# Mutating a nanobody against a Desulfosarcina protein

The target is a peptidoglycan-binding domain-containing protein from Desulfosarcina, possibly just one domain of it: FFRLSARHSDMEVFRIKGNLRLIKKLNLPAILEFAPPDGSGVRFMALVGLTDDELRLSDGDETFSVAPASLAGLWNGVAHIFWKNYFNYTGVIPISSPGEVILSLKVHLKAMGFPIQEMTAAYDTTTRLAVETIQARNGLAVDGMVGPMTKIALYNENPLLNGPRLAGGNPEQ

The starting binder is a nanobody of 113 residues: DVQLVESGGGLVQPGGSLRLSCAASESIFGSHYMAWYRQGPGEQRELVAVIYPGGNTIYADSVKGRFTISRDNAKNMVYLLMSNLRPEDTAVYYCNRLGRGPWGQGTQVTVSS

The predicted pose of the binder on its target:
């Protein structure tokens, strides 16, 4: 349903398991996956709004509000996150990554104000330190390796990267 | 696939100016991050400038203040205006979408007295 009505356009879907705090921090369009305890099938609800006191959910026809506490026992923490993969690369940087992908990472880090001195394809110490800084302040494993969650963290922190957001605005919300 | 062709290179004296052009075979309509790169003799390829879909630009420190990247979406063109050229700017210049290969032929810029 939601995928068909959302219209396909250069978006990627990333499945995560977590909690509402993580979903709010990511601030990306999301579909929550509900698995009823009786095993009757999986239901999908689009998350169209999230505040401390309210979730706004849609089944494609109607939108309704629920309190976050009412998800207890009903939601297993699985969500499908939609984002524009501005790298156009799904592997982990720098492991076996093309040099042009490493250069793209450096451009985005430099745009965020990090001191990137050499604009060559080398994954140097200044680049690794910048990545680790982003990972630390986003509560990620601090390993200097750019996997999907680090790509999303970079996407959220870079004001020059435009795309749909859960709140429809600035990723600092 | 998008084909990108670089042009506008040549021989120029120090302090001179050149404008490089990058023509796209299909629309790049502001949906792509476009970049110029260069590679001098025996050197690693270096990123020179990037223009974001929204028009913001990023430059390597070595060219900041001297080079200007721009784009004309209606003509499917990206440009690099190079001014106050120095011998160390001598290189083959390439354009591409940011983060993409493979590389085209490029256009040679030679800065020499």
């Amino acid at each position: 349903f939601f995928r068909l009505s959302a219209r396909h356009s250069d978006m990627e879907v990333f499945r995560i398991k977590g909690n509402l705090r993580l979903i709010k921090k990511l601030n990306l369009p999301a579909i929550l996956e509900f698995a009823p305890p009786d095993g009757s099938g999986v239901r999908f609800m689009a998350l169209v709004g999230l505040t401390d006191d309210e979730l706004r959910l849609s089944d494609g026809d109607e939108t309704f509000s629920v309190a976050p506490a009412s998800l207890a026992g009903l939601w297993n923490g699985v969500a499908h996150i939609f984002w524009k993969n501005y790298f156009n690369y799904t592997g982990v940087i720098p492991i076996s990554s093309p040099g042009e992908v490493i250069l793209s990472l450096k451009v985005h880090l430099k745009a965020m104000g990090f001191p990137i001195q050499e604009m060559t394809a080398a994954y140097d110490t200044t680049t690794r330190l910048a990545v680790e800084t982003i990972q630390a302040r986003n509560g990620l494993a601090v390993d200097g390796m750019v996997g999907p969650m680090t790509k999303i963290a970079l996407y959220n922190e870079n004001p020059l990267l435009n795309g749909p957001r859960l709140a429809g605005g600035n990723p600092e919300q | 696939d998008v084909q990108l062709v670089e042009s506008g290179g040549g021989l120029v004296q120090p302090g001179g100016s050149l404008r490089l052009s990058c023509a796209a075979s299909e629309s790049i309509f502001g949906s792509h991050y476009m970049a110029w790169y260069r590679q001098g003799p025996g050197e690693q390829r270096e990123l020179v400038a990037v223009i974001y879909p929204g028009g913001n630009t990023i430059y390597a420190d070595s060219v900041k203040g001297r080079f200007t990247i721009s784009r004309d979406n209606a003509k499917n063109m990206v440009y690099l205006l190079m001014s106050n050229l120095r011998p160390e700017d001598t290189a083959v210049y390439y354009c591409n979408r940011l983060g993409r290969g493979p590389w085209g032929q490029g256009t040679q810029v030679t800065v020499s007295s």

The site combines a helical stretch of the target, including Ser104, Val107 and His108, with loops bearing Tyr86, Asn88, Leu160 and Leu161. All three nanobody CDR loops reach it, as does part of the framework. Numbering is sequential along each chain, without an antibody scheme.

Every structure and outcome here is computed, and none is measured. Each mutant is made from the incumbent, the best design so far, and compared with it.

## Leucine 98 to phenylalanine

Provided leucine 98 is changed to phenylalanine, the binder's hold is predicted to loosen greatly. In CDR3, Leu98 rests against the target's Ser104 and Val107. The mutant has no reliable pose, perhaps because a rigid ring cannot fit where the branched chain does.

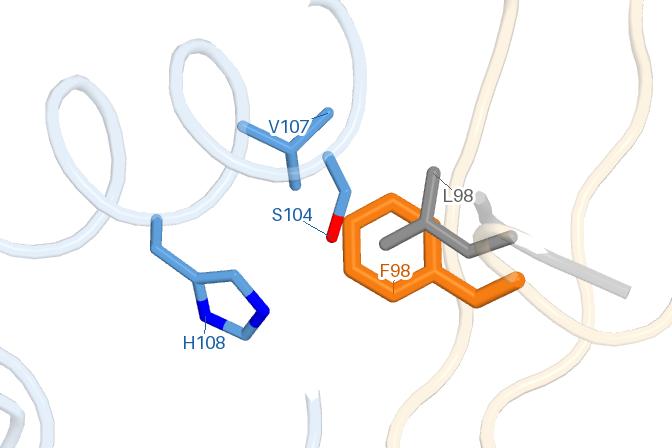
Leucine 98 to phenylalanine beside target Ser104, Val107 and His108, with the old side chain gray, the new one orange and target residues blue. Each close-up shows one of several predicted models, with close polar atoms joined by dashes; some don't hold up in repeat predictions, and the text doesn't count them.

## Glycine 99 to arginine

With glycine 99 mutated to arginine, predicted binding is far worse. This CDR3 glycine only grazes the target's Glu100, Val101 and Ser104. Arginine could in principle pair with the glutamate, but no dependable complex emerges.

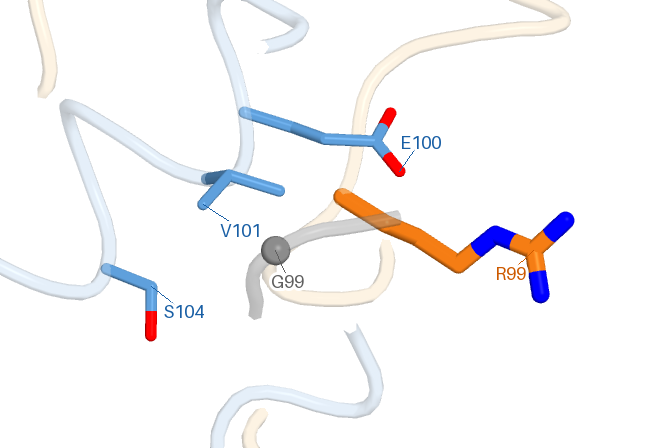
Glycine 99 to arginine near target Glu100, Val101 and Ser104.

## Tyrosine 33 to isoleucine, tyrosine 52 to phenylalanine, asparagine 56 to aspartate

Changing tyrosine 33 to isoleucine, tyrosine 52 to phenylalanine and asparagine 56 to aspartate is predicted to outperform the incumbent. In CDR1, Ile33 keeps the target's Tyr86 and Leu161 but leaves His108. In CDR2, Phe52 gives up its contact and hydrogen bond with target His108, retains Val107 and Leu160, and adds Ala111 and Leu161. Asp56, like the asparagine, lies against target Leu160.

The pose shifts. Binder Pro53 meets target Tyr86, while framework Tyr37 leaves target Leu103, and framework Leu47 loses target Val107 and a backbone hydrogen bond to Met119. A better fit between nonpolar surfaces may explain the gain, though no single mutation can be credited. All three carry forward.

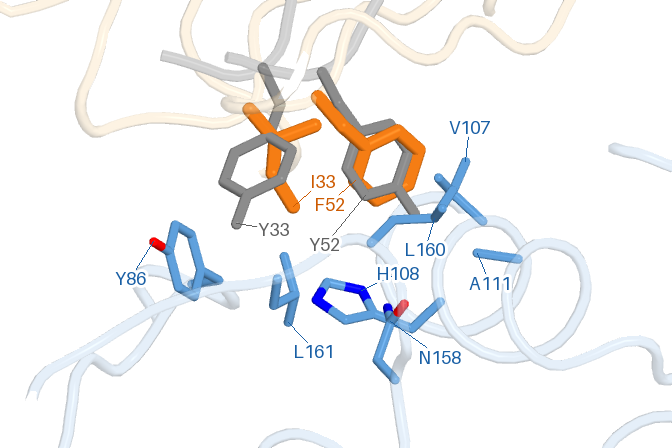
Tyrosine 52 to phenylalanine and tyrosine 33 to isoleucine among target Tyr86, Val107, His108, Ala111, Leu160 and Leu161.

## Serine 31 to glycine, valine 50 to leucine, arginine 100 to serine

Given serine 31 to glycine, valine 50 to leucine and arginine 100 to serine, the modelled hold weakens sharply. Binder Ser31 and Arg100 are peripheral in the incumbent, whereas Val50 presses on target Val107. Crowding there is possible, but the mutant's pose is too uncertain to assign blame.

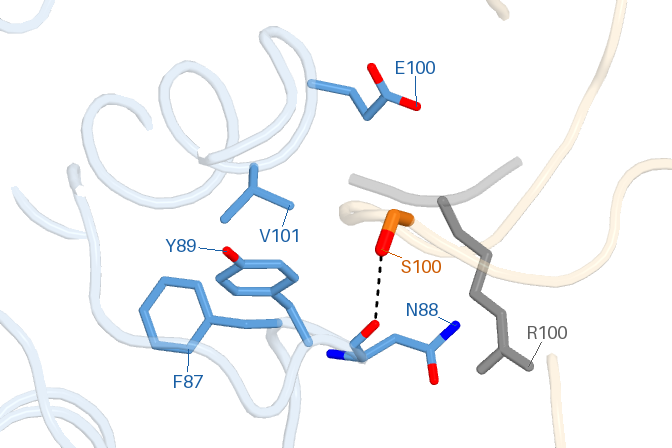
Arginine 100 to serine near target Phe87, Asn88 and Glu100.

## Phenylalanine 52 to isoleucine, aspartate 56 to valine, isoleucine 58 to glutamine

With phenylalanine 52 to isoleucine, aspartate 56 to valine and isoleucine 58 to glutamine, the binder is expected to bind far worse. No trustworthy pose is found. The mutations remove the ring covering the target's nonpolar patch, replace a charge beside its Leu160, and put a polar group where Ile58 meets its Lys110 and Ala111. Any could contribute.

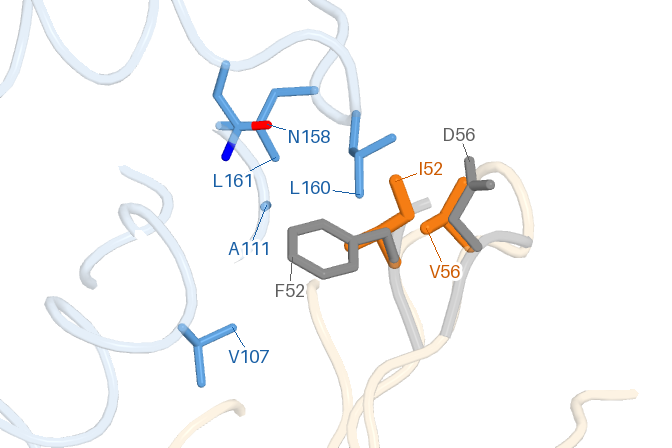
Phenylalanine 52 to isoleucine and aspartate 56 to valine, overlaid on the incumbent's pose, near target Val107, Ala111, Leu160 and Leu161.

## Serine 31 to arginine

Serine 31 to arginine roughly matches the incumbent in predicted binding. The CDR1 serine merely brushes target Asp10 and Tyr86, while arginine forms a salt bridge with Asp10. Charge pairs at an interface's edge compete with water, which may explain the lack of gain. Serine stays.

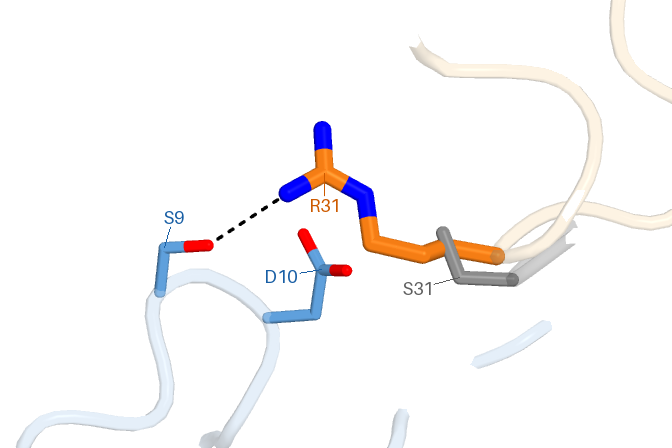
Serine 31 to arginine beside target Ser9 and Asp10.

## Glycine 99 to tyrosine

If glycine 99 becomes tyrosine, the predicted hold loosens. Where glycine scarcely meets the target, tyrosine lies against its Tyr89, Pro98, Glu100 and Val101 and makes a backbone hydrogen bond to Asn88. These added contacts do not explain the decline. Glycine may allow a loop shape that other residues strain.

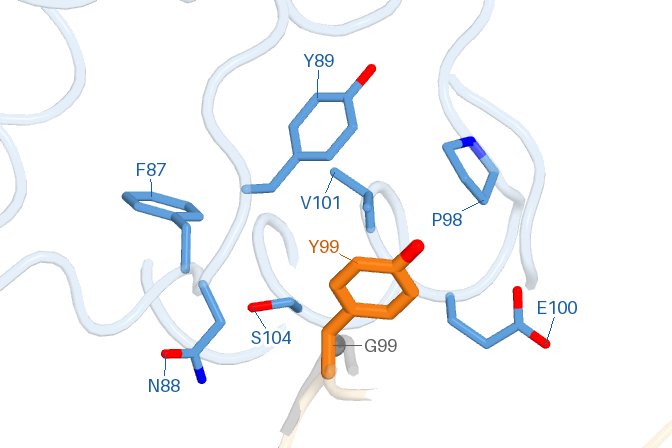
Glycine 99 to tyrosine among target Asn88, Tyr89, Pro98, Glu100 and Val101.

## Phenylalanine 52 to tryptophan, aspartate 56 to threonine, arginine 97 to tryptophan

With phenylalanine 52 to tryptophan, aspartate 56 to threonine and arginine 97 to tryptophan, computed binding is much poorer. Trp52 keeps target Val107, Ala111 and Leu160 but loses Leu161, and Thr56 still touches Leu160. In CDR3, Trp97 finds no lasting partner, where arginine grazed target Asn88. Binder Ile33 and Pro53 both lose target Tyr86, suggesting that the added bulk unseats the loops.

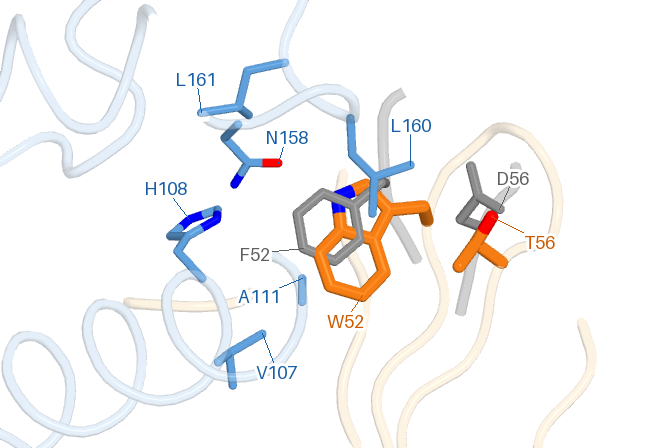
Phenylalanine 52 to tryptophan and aspartate 56 to threonine near target Val107, Ala111, Leu160 and Leu161.

## Glycine 99 to phenylalanine

Glycine 99 to phenylalanine is predicted to fall far below the incumbent. Unlike the tyrosine mutant, it has no credible pose. Charged and aromatic replacements both cost something here, consistent with a need for glycine's smallness or flexibility beside the target helix.

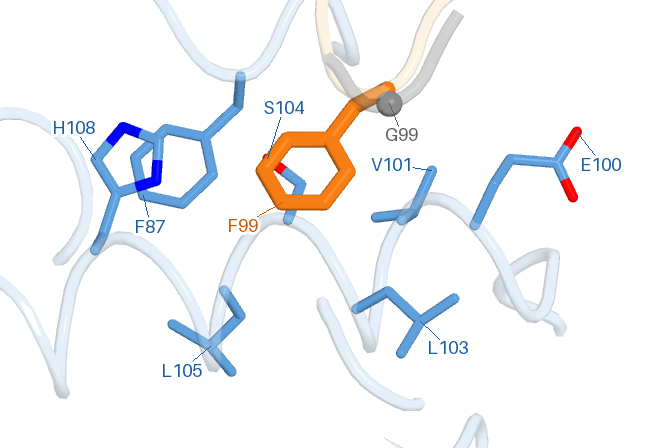
Glycine 99 to phenylalanine, overlaid on the incumbent's pose, near target Phe87, Glu100, Val101 and Ser104.

## Histidine 32 to tyrosine, aspartate 56 to glutamate, glycine 99 to aspartate

Provided histidine 32 becomes tyrosine, aspartate 56 glutamate and glycine 99 aspartate, the hold is expected to weaken. Tyr32 turns a glancing CDR1 contact into a hydrogen bond with target Asp10, and Glu56 stays on target Leu160. Binder Asp99 and Arg100 both hydrogen-bond to target Asn88, but Pro53 loses target Tyr86. The new polar contacts may not repay that loss and the removal of glycine.

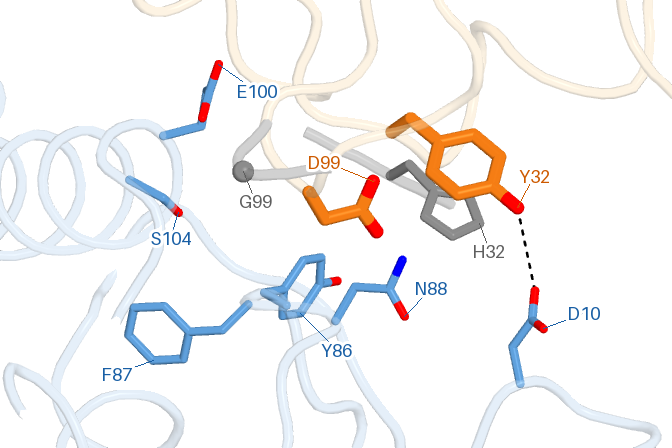
Glycine 99 to aspartate and histidine 32 to tyrosine near target Asp10, Tyr86, Asn88 and Glu100.

## Isoleucine 33 to phenylalanine, phenylalanine 52 to isoleucine, proline 53 to glycine

With isoleucine 33 to phenylalanine, phenylalanine 52 to isoleucine and proline 53 to glycine, predicted binding drops steeply, and the pose is unresolved. The original residues together cover the target's Tyr86, Val107, Ala111, Leu160 and Leu161. Moving the ring and removing proline's rigidity may spoil that fit.

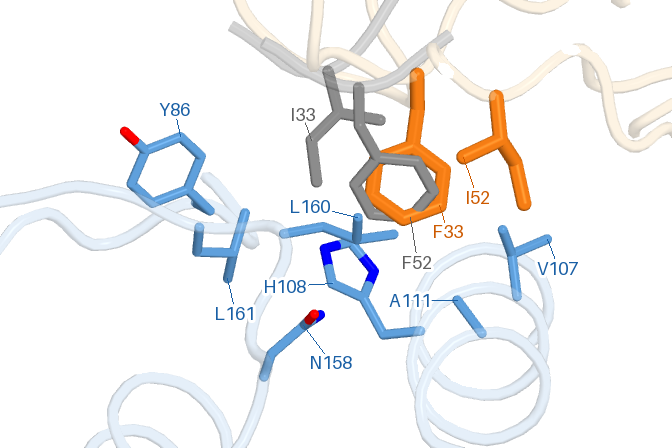
Isoleucine 33 to phenylalanine and phenylalanine 52 to isoleucine near target Tyr86, Val107, Leu160 and Leu161.

## Phenylalanine 52 to histidine

Phenylalanine 52 to histidine ranks far behind the incumbent in predicted binding and yields no convincing pose. This mutation isolates position 52. A smaller, polar ring probably suits the target's Val107, Ala111, Leu160 and Leu161 poorly, since they offer no side-chain hydrogen bonds.

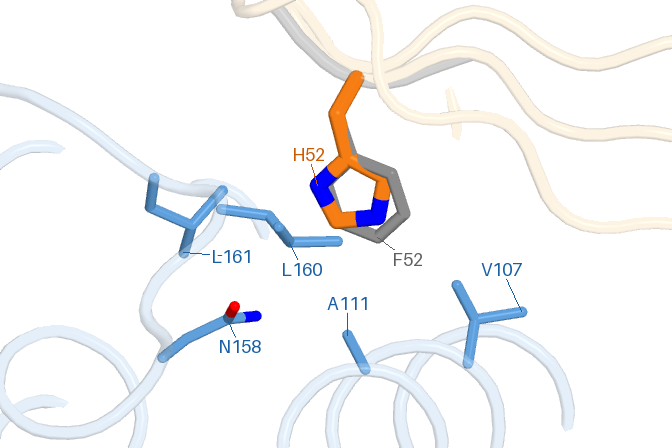
Phenylalanine 52 to histidine, overlaid on the incumbent's pose, near target Val107, Ala111, Leu160 and Leu161.

## Isoleucine 33 to phenylalanine, phenylalanine 52 to tyrosine, arginine 100 to phenylalanine

Given isoleucine 33 to phenylalanine, phenylalanine 52 to tyrosine and arginine 100 to phenylalanine, the modelled hold is far looser. Phe33 adds target His108, Tyr52 regains its hydrogen bond to that histidine but loses Ala111, and Phe100 settles against target Asn88. The earlier framework contacts of Tyr37 and Leu47 return, while Pro53 leaves target Tyr86. This resembles the starting arrangement, which appears less favorable despite its hydrogen bonds.

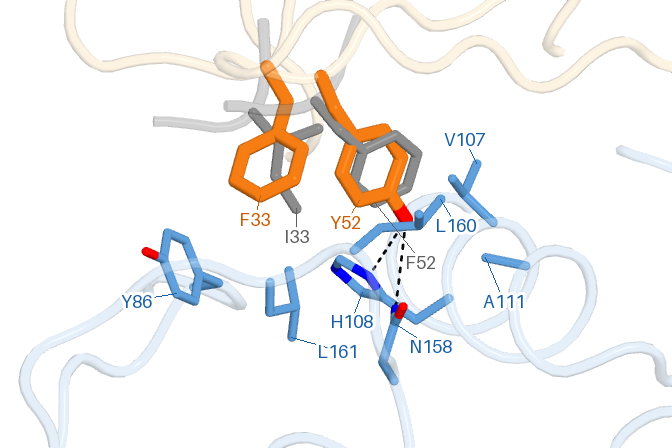
Phenylalanine 52 to tyrosine and isoleucine 33 to phenylalanine around target Tyr86, Val107, His108 and Leu161.

## Arginine 100 to glycine

With arginine 100 changed to glycine, the binder is predicted to bind better. Both residues only skim target Asn88 and Glu100, so contacts do not explain the gain. A second glycine may help CDR3 settle. This mutation carries forward.

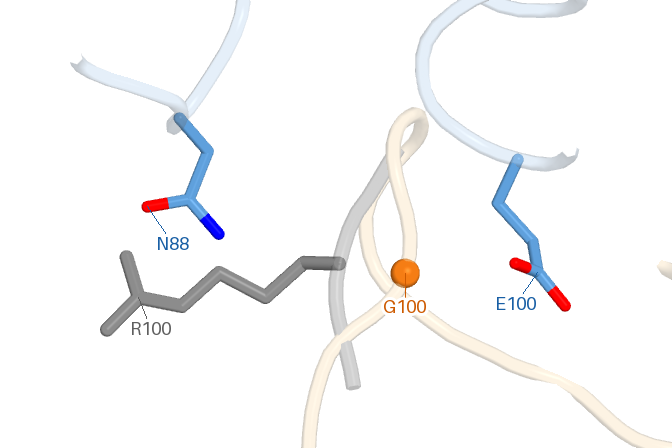
Arginine 100 to glycine near target Asn88 and Glu100.

## Serine 31 to arginine, histidine 32 to asparagine, isoleucine 58 to leucine

Combining serine 31 to arginine, histidine 32 to asparagine and isoleucine 58 to leucine about equals the incumbent in predicted binding. Arg31 trades a backbone hydrogen bond with target Lys84 for packing there and a salt bridge to Asp10. Asn32 hydrogen-bonds to target Lys84 and Asn88, which histidine does not. Leu58, however, loses isoleucine's close contact with target Lys110 and Ala111. The effects may cancel, and the incumbent stays.

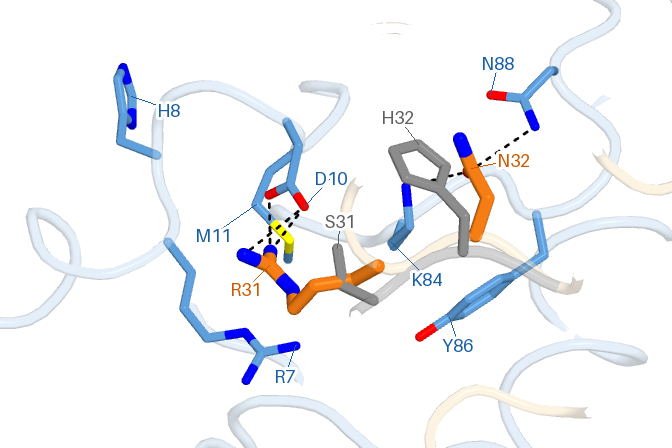
Serine 31 to arginine and histidine 32 to asparagine near target Asp10, Lys84 and Asn88.

## The resulting design

The best design carries tyrosine 33 to isoleucine, tyrosine 52 to phenylalanine, asparagine 56 to aspartate and arginine 100 to glycine: DVQLVESGGGLVQPGGSLRLSCAASESIFGSHIMAWYRQGPGEQRELVAVIFPGGDTIYADSVKGRFTISRDNAKNMVYLLMSNLRPEDTAVYYCNRLGGGPWGQGTQVTVSS

Its predicted binding is far better than the starting nanobody's, with moderate confidence in the interface.

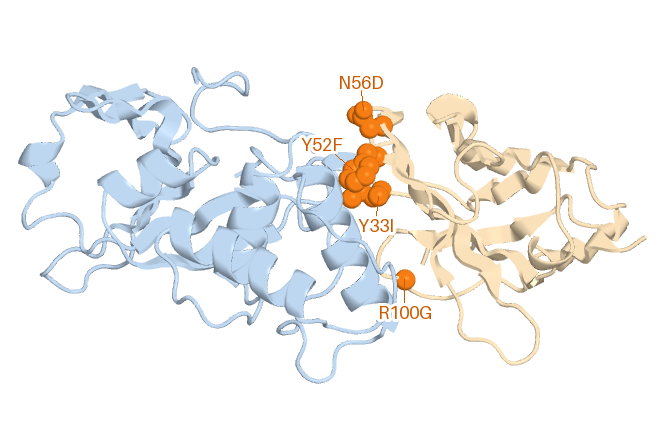
The final complex, with the target pale blue, the binder pale orange and side chains differing from the start as orange spheres.

## What the target asks of a binder

The predictions favor a closely fitted nonpolar core. Binder Phe52 covers target Val107, Ala111, Leu160 and Leu161, while Ile33 and Pro53 meet Tyr86. The aliphatic Val50, Ile58 and Leu98 line the target helix. At the edges, binder Asp56 touches target Leu160, Ser31 makes a backbone hydrogen bond to Lys84, and framework Arg45 and Trp103 engage Glu100, the arginine through a salt bridge.

In CDR3, the predictions favor glycine at both 99 and 100. They argue against histidine at 52, phenylalanine at 98 and large side chains at 99. Extra polar contacts around target Asp10 bring no clear predicted gain, so the nonpolar fit should take priority.